# Redesigning a Minibinder Against Bacterial Thioredoxin

The target is bacterial thioredoxin: MAENIVVLSDANFDNEVGQSDLPVLVDFWAPWCGPCLMVAPVVEKLAEEYKGKCKFGKLNVDENPVTAGRFGIRSIPTLILFKDGQIVDKVIGAVPKETIEEMIKKAL

The starting minibinder is: DEELERQIRRIAEFMRELGASEEDVRGQVKWLRELRDPEEAREYVELARKPAENVKSERVRELIEMLIEYVEDLLN

All structures and binding outcomes here come from computed models of the complex, and none is measured.

## 1. D24S

If the binder undergoes D24S, its complex with the target is predicted to form less readily. Asp24, in helix 2, rests against target Trp32 and hydrogen-bonds to the backbone of target Ile76. The shorter serine bonds to the backbone of target Arg74 instead, apparently a poor exchange. The starting design remains the parent sequence, the best design so far, on which each variant is built.

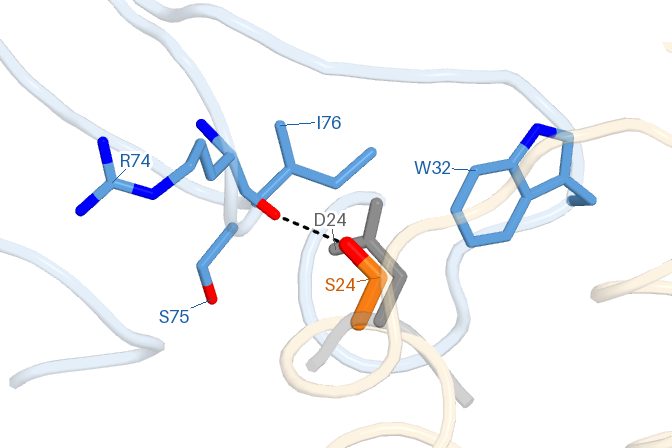
D24S beside target Trp32, Arg74, Ser75 and Ile76, with the old side chain gray, the new one orange and target residues blue. Throughout, dashed lines are the polar contacts of just the one model drawn; a bond that most other predictions lack is treated as absent in the text.

## 2. Q28K

If the binder is given Q28K, it is expected to bind far worse. Gln28, in helix 2, hydrogen-bonds to the target backbone at Trp32 and Gly34. A long, charged lysine may fit this site poorly, but the variant cannot be placed reliably on the target, so its contacts are unknown.

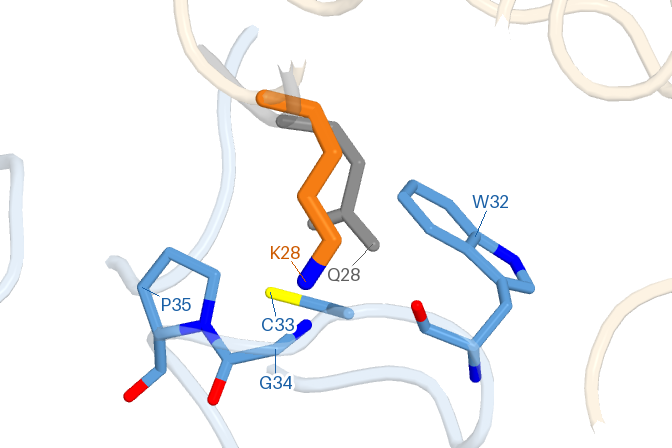
Q28K, laid onto the earlier pose, near target Trp32, Cys33, Gly34 and Pro35.

## 3. Q28V+L47Q

If the binder takes on Q28V+L47Q, its predicted engagement is greatly impaired. Val28 touches target Trp32, but its side chain cannot make glutamine's hydrogen bonds. In helix 3, Leu47 lies against target Leu37 and Pro41, whereas the polar Gln47 only grazes Leu37. Either swap could account for the loss.

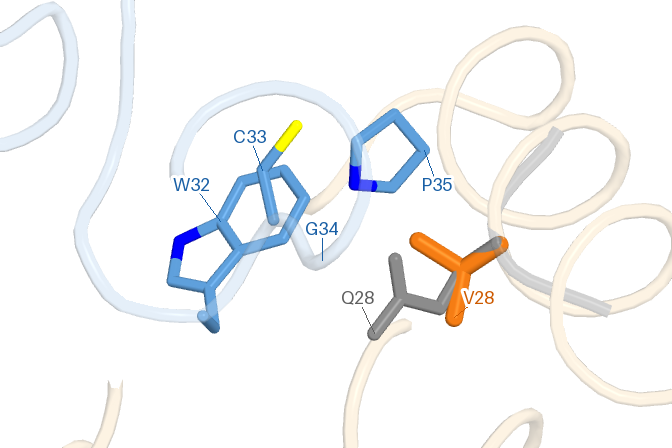
Q28V with target Trp32, Cys33, Gly34 and Pro35.

## 4. E23T+A48E

Under the E23T+A48E variant, interaction with the target is predicted to be disfavoured. Glu23, in helix 2, forms a salt bridge with target Arg74, while threonine scarcely reaches Arg74 or Ser75. In helix 3, Ala48 only brushes target Leu37, and glutamate presses against it. A charge beside this nonpolar residue may be costly, although the swaps are not tested separately.

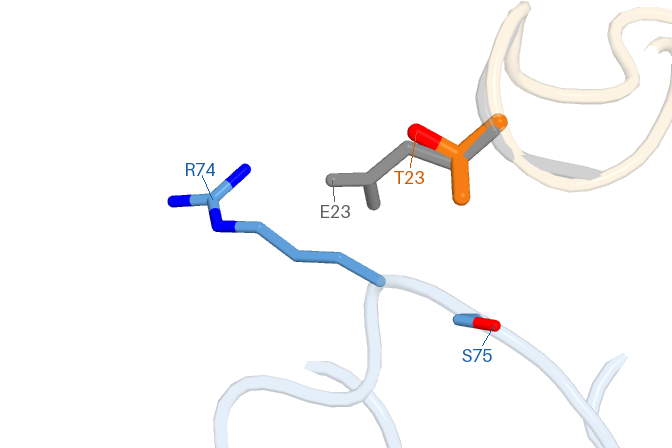
E23T with target Arg74 and Ser75.

## 5. L47K

If the binder undergoes L47K, the complex is expected to form far less readily. Lys47 still meets target Pro41 but leaves Leu37, and binder Glu43 loses its contact with target Met38. This single swap suggests that the nonpolar face of the target helix needs a nonpolar partner at position 47.

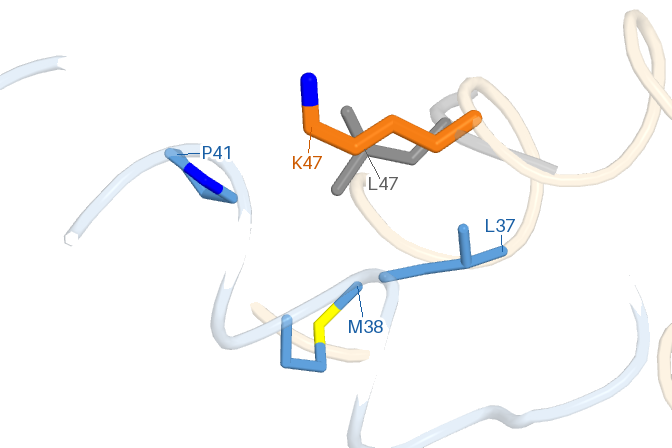
L47K with target Leu37, Met38 and Pro41.

## 6. E40D+L47V

Given E40D+L47V, the binder is predicted to bind worse. Asp40, in helix 3, keeps glutamate's contact with target Met38. Val47 retains target Leu37 but no longer reaches Pro41. Reach may therefore matter as well as hydrophobicity, though a cost from E40D cannot be excluded.

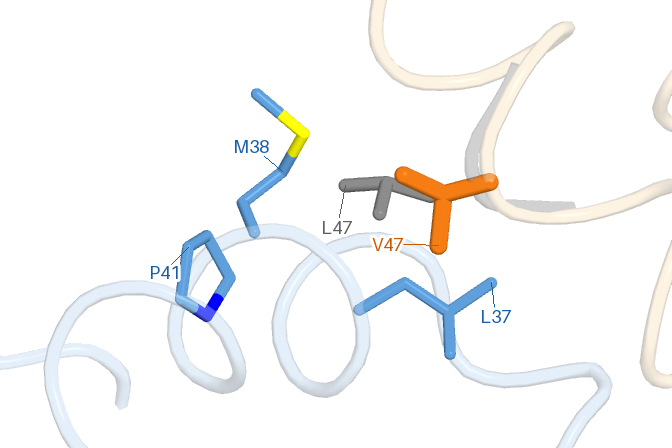
L47V with target Leu37, Met38 and Pro41.

## 7. E23D

If the binder takes on E23D, its modelled engagement is roughly preserved. Aspartate, one methylene shorter, loses the salt bridge to target Arg74 and only skims Arg74 and Ser75. The bridge thus seems to contribute little, as is common when water competes for the charges. With no clear gain, the parent sequence stays.

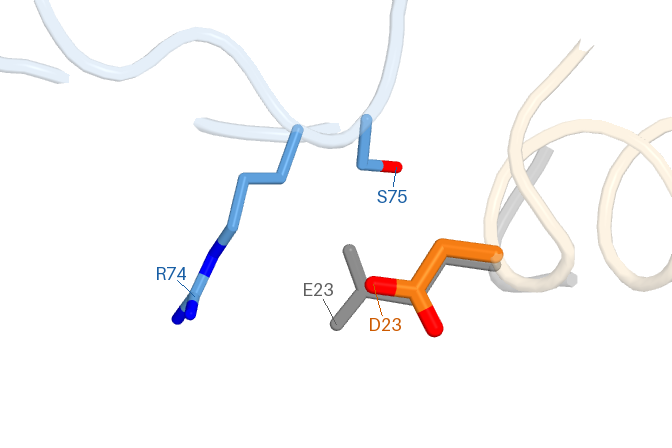
E23D with target Arg74 and Ser75.

## 8. Y44I+V60M

Under Y44I+V60M, the computed interaction is disfavoured. Tyr44, in helix 3, spans target Gly34, Leu37 and Met38, and the smaller isoleucine gives up Leu37. In helix 4, Met60 settles against target Trp32, where valine only grazes Pro31, Trp32 and Asp62. The binder also loses Glu23's salt bridge and Leu67's contact with Trp32, so the cost cannot be traced to one change.

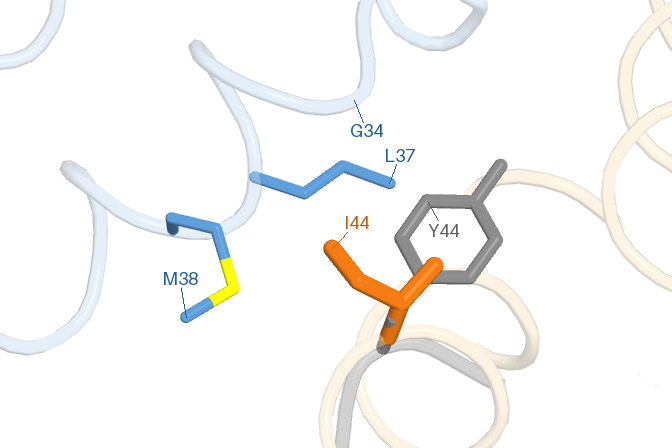
Y44I with target Gly34, Leu37 and Met38.

## 9. D24P

If the binder undergoes D24P, the complex is predicted to form less readily. Proline loses the hydrogen bond to target Ile76 and hardly meets Trp32 or Arg74, while binder Ser21 loses its bond to the Arg74 backbone. Proline has no polar side-chain group and may also disturb the local backbone.

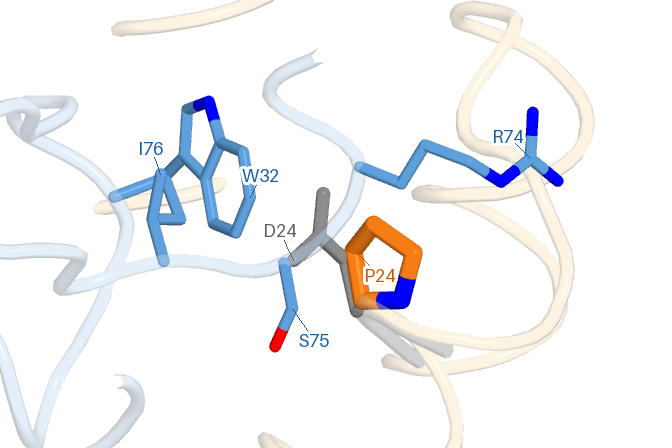
D24P with target Trp32, Arg74, Ser75 and Ile76.

## 10. L47I+I64S

If the binder is given L47I+I64S, it is expected to bind worse. Ile47 keeps leucine's contacts with target Leu37 and Pro41. In helix 4, Ile64 covers target Pro31 and Trp32, whereas serine only brushes Pro31. That lost nonpolar packing is the likelier cause, although neither swap is isolated.

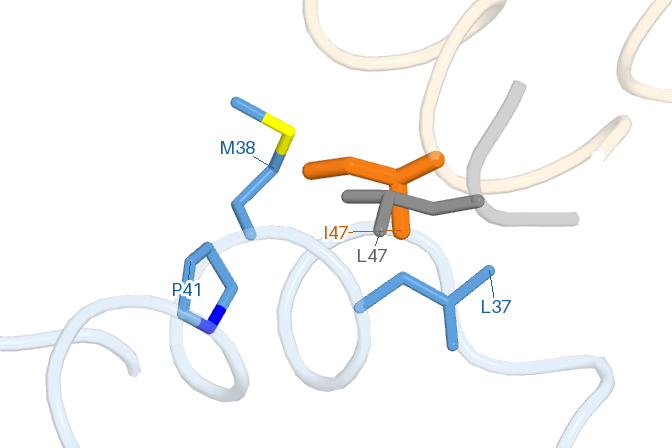
L47I with target Leu37, Met38 and Pro41.

## 11. L67Q

If the binder takes on L67Q, its predicted engagement is enhanced. Leu67, in helix 4, leans on target Trp32, whereas glutamine hydrogen-bonds to that residue's backbone. Binder Gln28 also gains contact with target Cys33. Even a hydrophobic residue has polar backbone atoms, and giving them a partner plausibly explains the gain. L67Q joins the parent sequence.

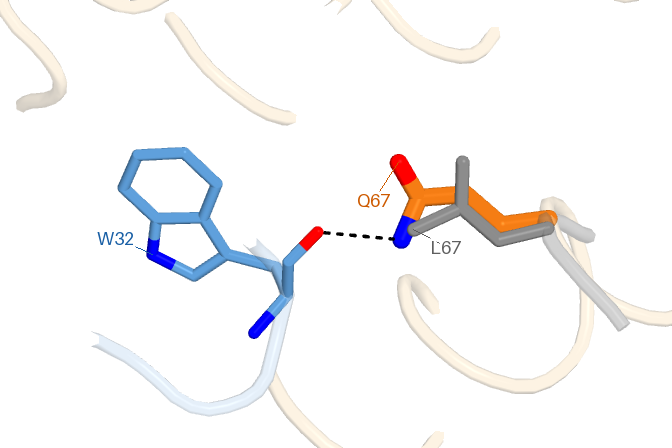
L67Q with target Trp32.

## 12. D24S with Gln67 in place

Under the D24S variant of the new parent sequence, interaction is predicted to be disfavoured. This time serine keeps aspartate's contact with target Trp32, but it again lacks the bond to the Ile76 backbone. That loss is shared with variants 1 and 9, making it the probable cause.

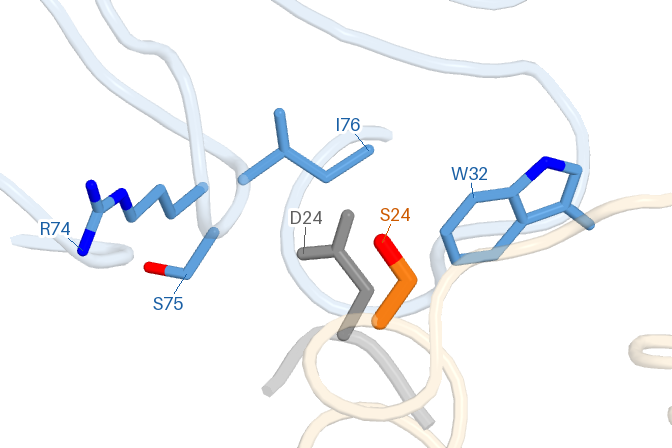
D24S with target Trp32, Arg74, Ser75 and Ile76.

## 13. E23D with Gln67 in place

If the binder undergoes E23D, the complex is expected to form about as readily. Glu23 both lies against target Arg74 and pairs with its charge, while aspartate keeps only the salt bridge. The swap appears neutral whether the bridge survives or not, and it is not kept.

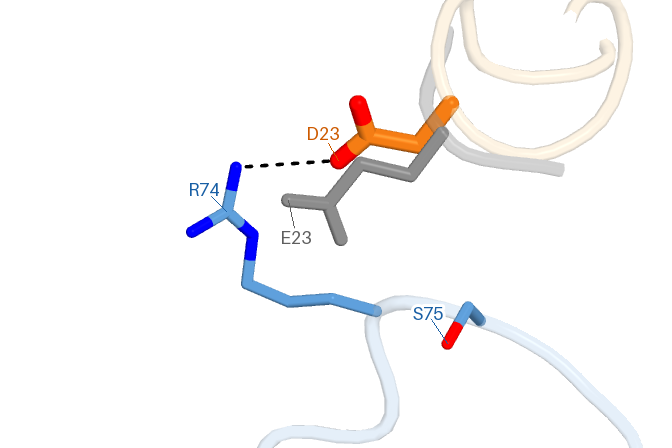
E23D with target Arg74 and Ser75.

## 14. P51A

Given P51A, the binder is predicted to bind far better. In the current parent sequence, Pro51 of helix 3 has no stable contact with the target, whereas alanine sits against target Leu37. Binder Tyr44 loses Leu37, and binder Ser21 loses its bond to target Arg74.

These contacts alone hardly explain so large a gain. Alanine restores the backbone NH that proline lacks, which may let helix 3 form more regularly and seat better. P51A is carried forward with L67Q.

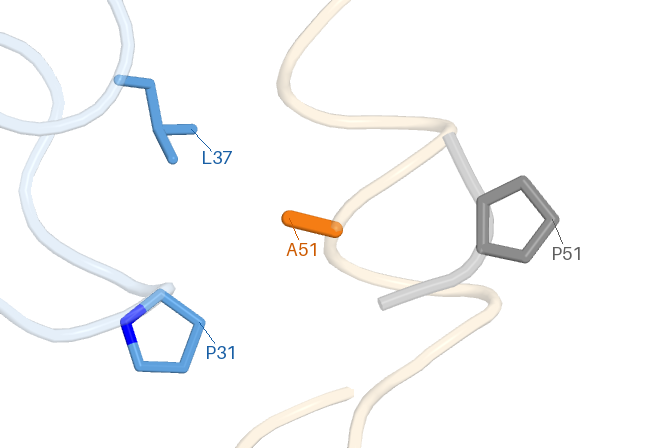
P51A, with the old binder laid onto the new pose, near target Pro31 and Leu37.

## 15. E23M

If the binder takes on E23M, its modelled engagement is essentially preserved. Methionine lies along target Arg74 and Ser75, as glutamate does in this parent sequence. A negative charge therefore seems dispensable here. The parent sequence keeps Glu23.

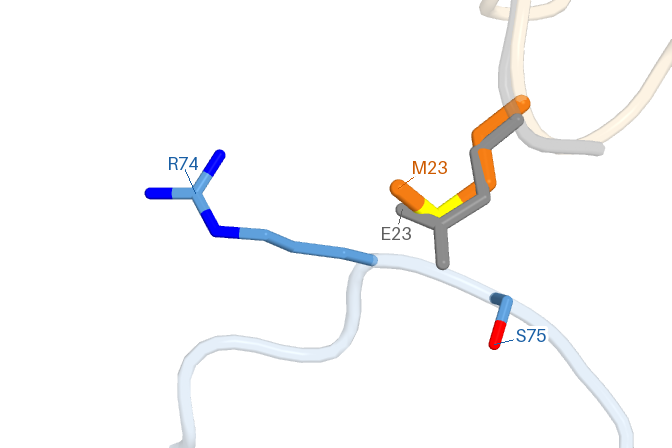
E23M with target Arg74 and Ser75.

## 16. A20I+D24N

Under A20I+D24N, interaction with the target is predicted to be favoured. Ala20, in a binder loop, makes no lasting contact, but the larger isoleucine reaches target Trp32. Asn24 keeps aspartate's contact with Trp32 and its bond to the target Ile76 backbone. The added nonpolar packing is a plausible explanation, though removing the charge at position 24 could also contribute. Both swaps enter the parent sequence.

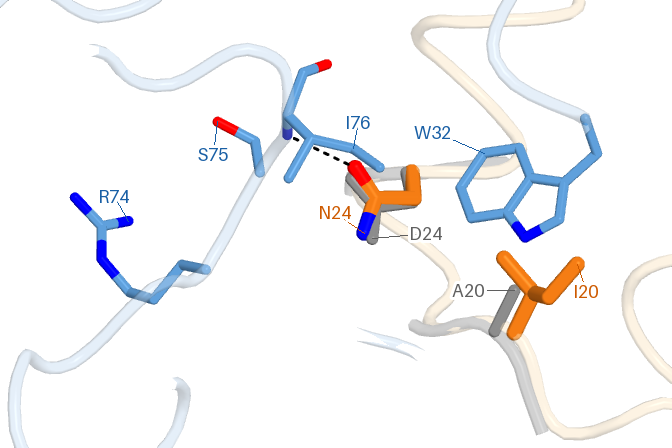
A20I+D24N with target Trp32, Arg74, Ser75 and Ile76.

## 17. E23D beside Asn24

If the binder now undergoes E23D, the complex is predicted to form about as readily. Aspartate holds the salt bridge to target Arg74 but gives up glutamate's packing against Arg74 and Ser75, and binder Glu40 parts from target Met38. These contacts appear to matter little. The swap is not kept.

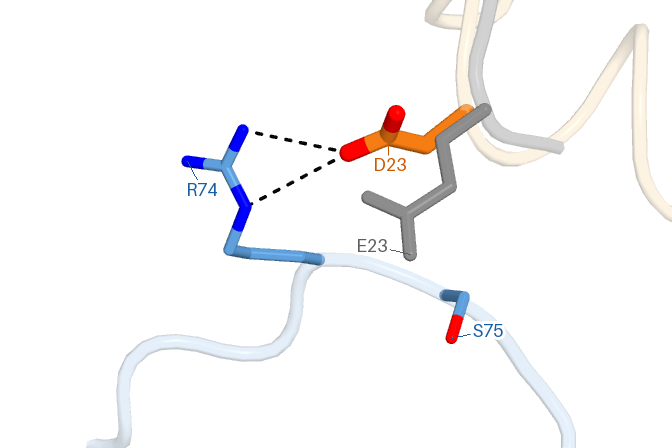
E23D with target Arg74 and Ser75.

## 18. E40K+E43Q

If the binder is given E40K+E43Q, it is expected to bind much as before. Both helix 3 positions touch target Met38 before and after the swaps. The uncharged methionine probably meets their hydrocarbon stems, so the terminal charges make little difference. The parent sequence is unchanged.

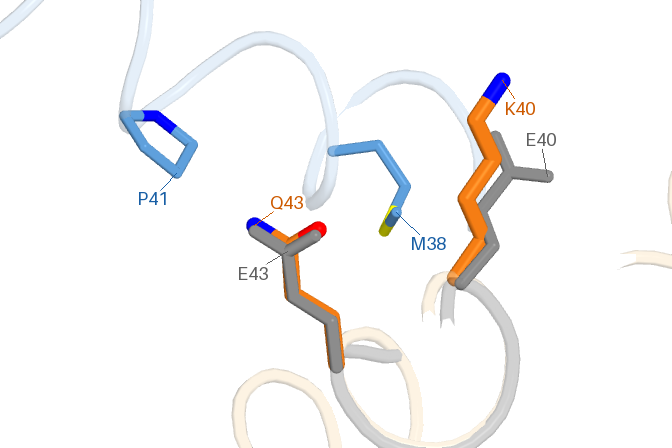
E40K+E43Q with target Met38 and Pro41.

## The final design

The best design carries A20I+D24N+P51A+L67Q. Its interface is modelled with confidence, and it is predicted to bind far better than the starting design.

Its sequence is: DEELERQIRRIAEFMRELGISEENVRGQVKWLRELRDPEEAREYVELARKAAENVKSERVRELIEMQIEYVEDLLN

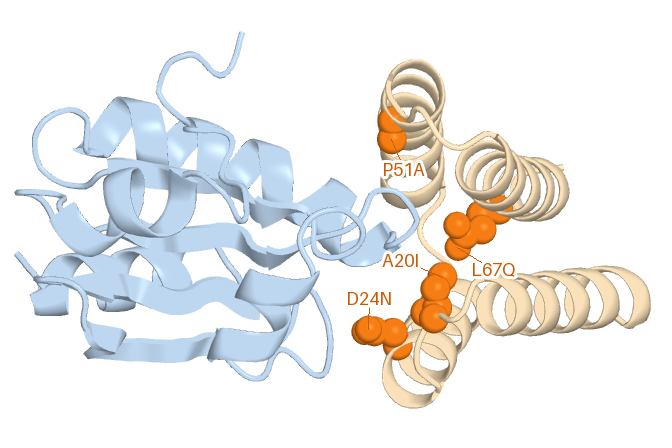
The final complex, with the target pale blue, the binder pale orange and side chains that differ from the start as orange spheres.

## What this target wants from a binder

The predictions favour polar side chains that reach the target's backbone: Asn or Asp at binder position 24 for Ile76, Gln28 for Gly34, and Gln67 for Trp32. Around these bonds they favour nonpolar cover, with binder Met15, Ile20 and Leu63 on target Trp32, and binder Val55 and Ile64 on target Pro31. Binder Trp31, Tyr44, Leu47 and Ala51 cover the target helix from Gly34 to Pro41. Binder positions 15, 31, 55 and 63 are never varied, so their roles rest on modelled contacts alone.

Binder positions 23, 40 and 43 tolerate changes of charge. The predictions argue against lysine at 28 or 47, proline at 24 or 51, and serine at 24. Less directly, through paired swaps, they also argue against smaller side chains at 28, 44, 47 and 64.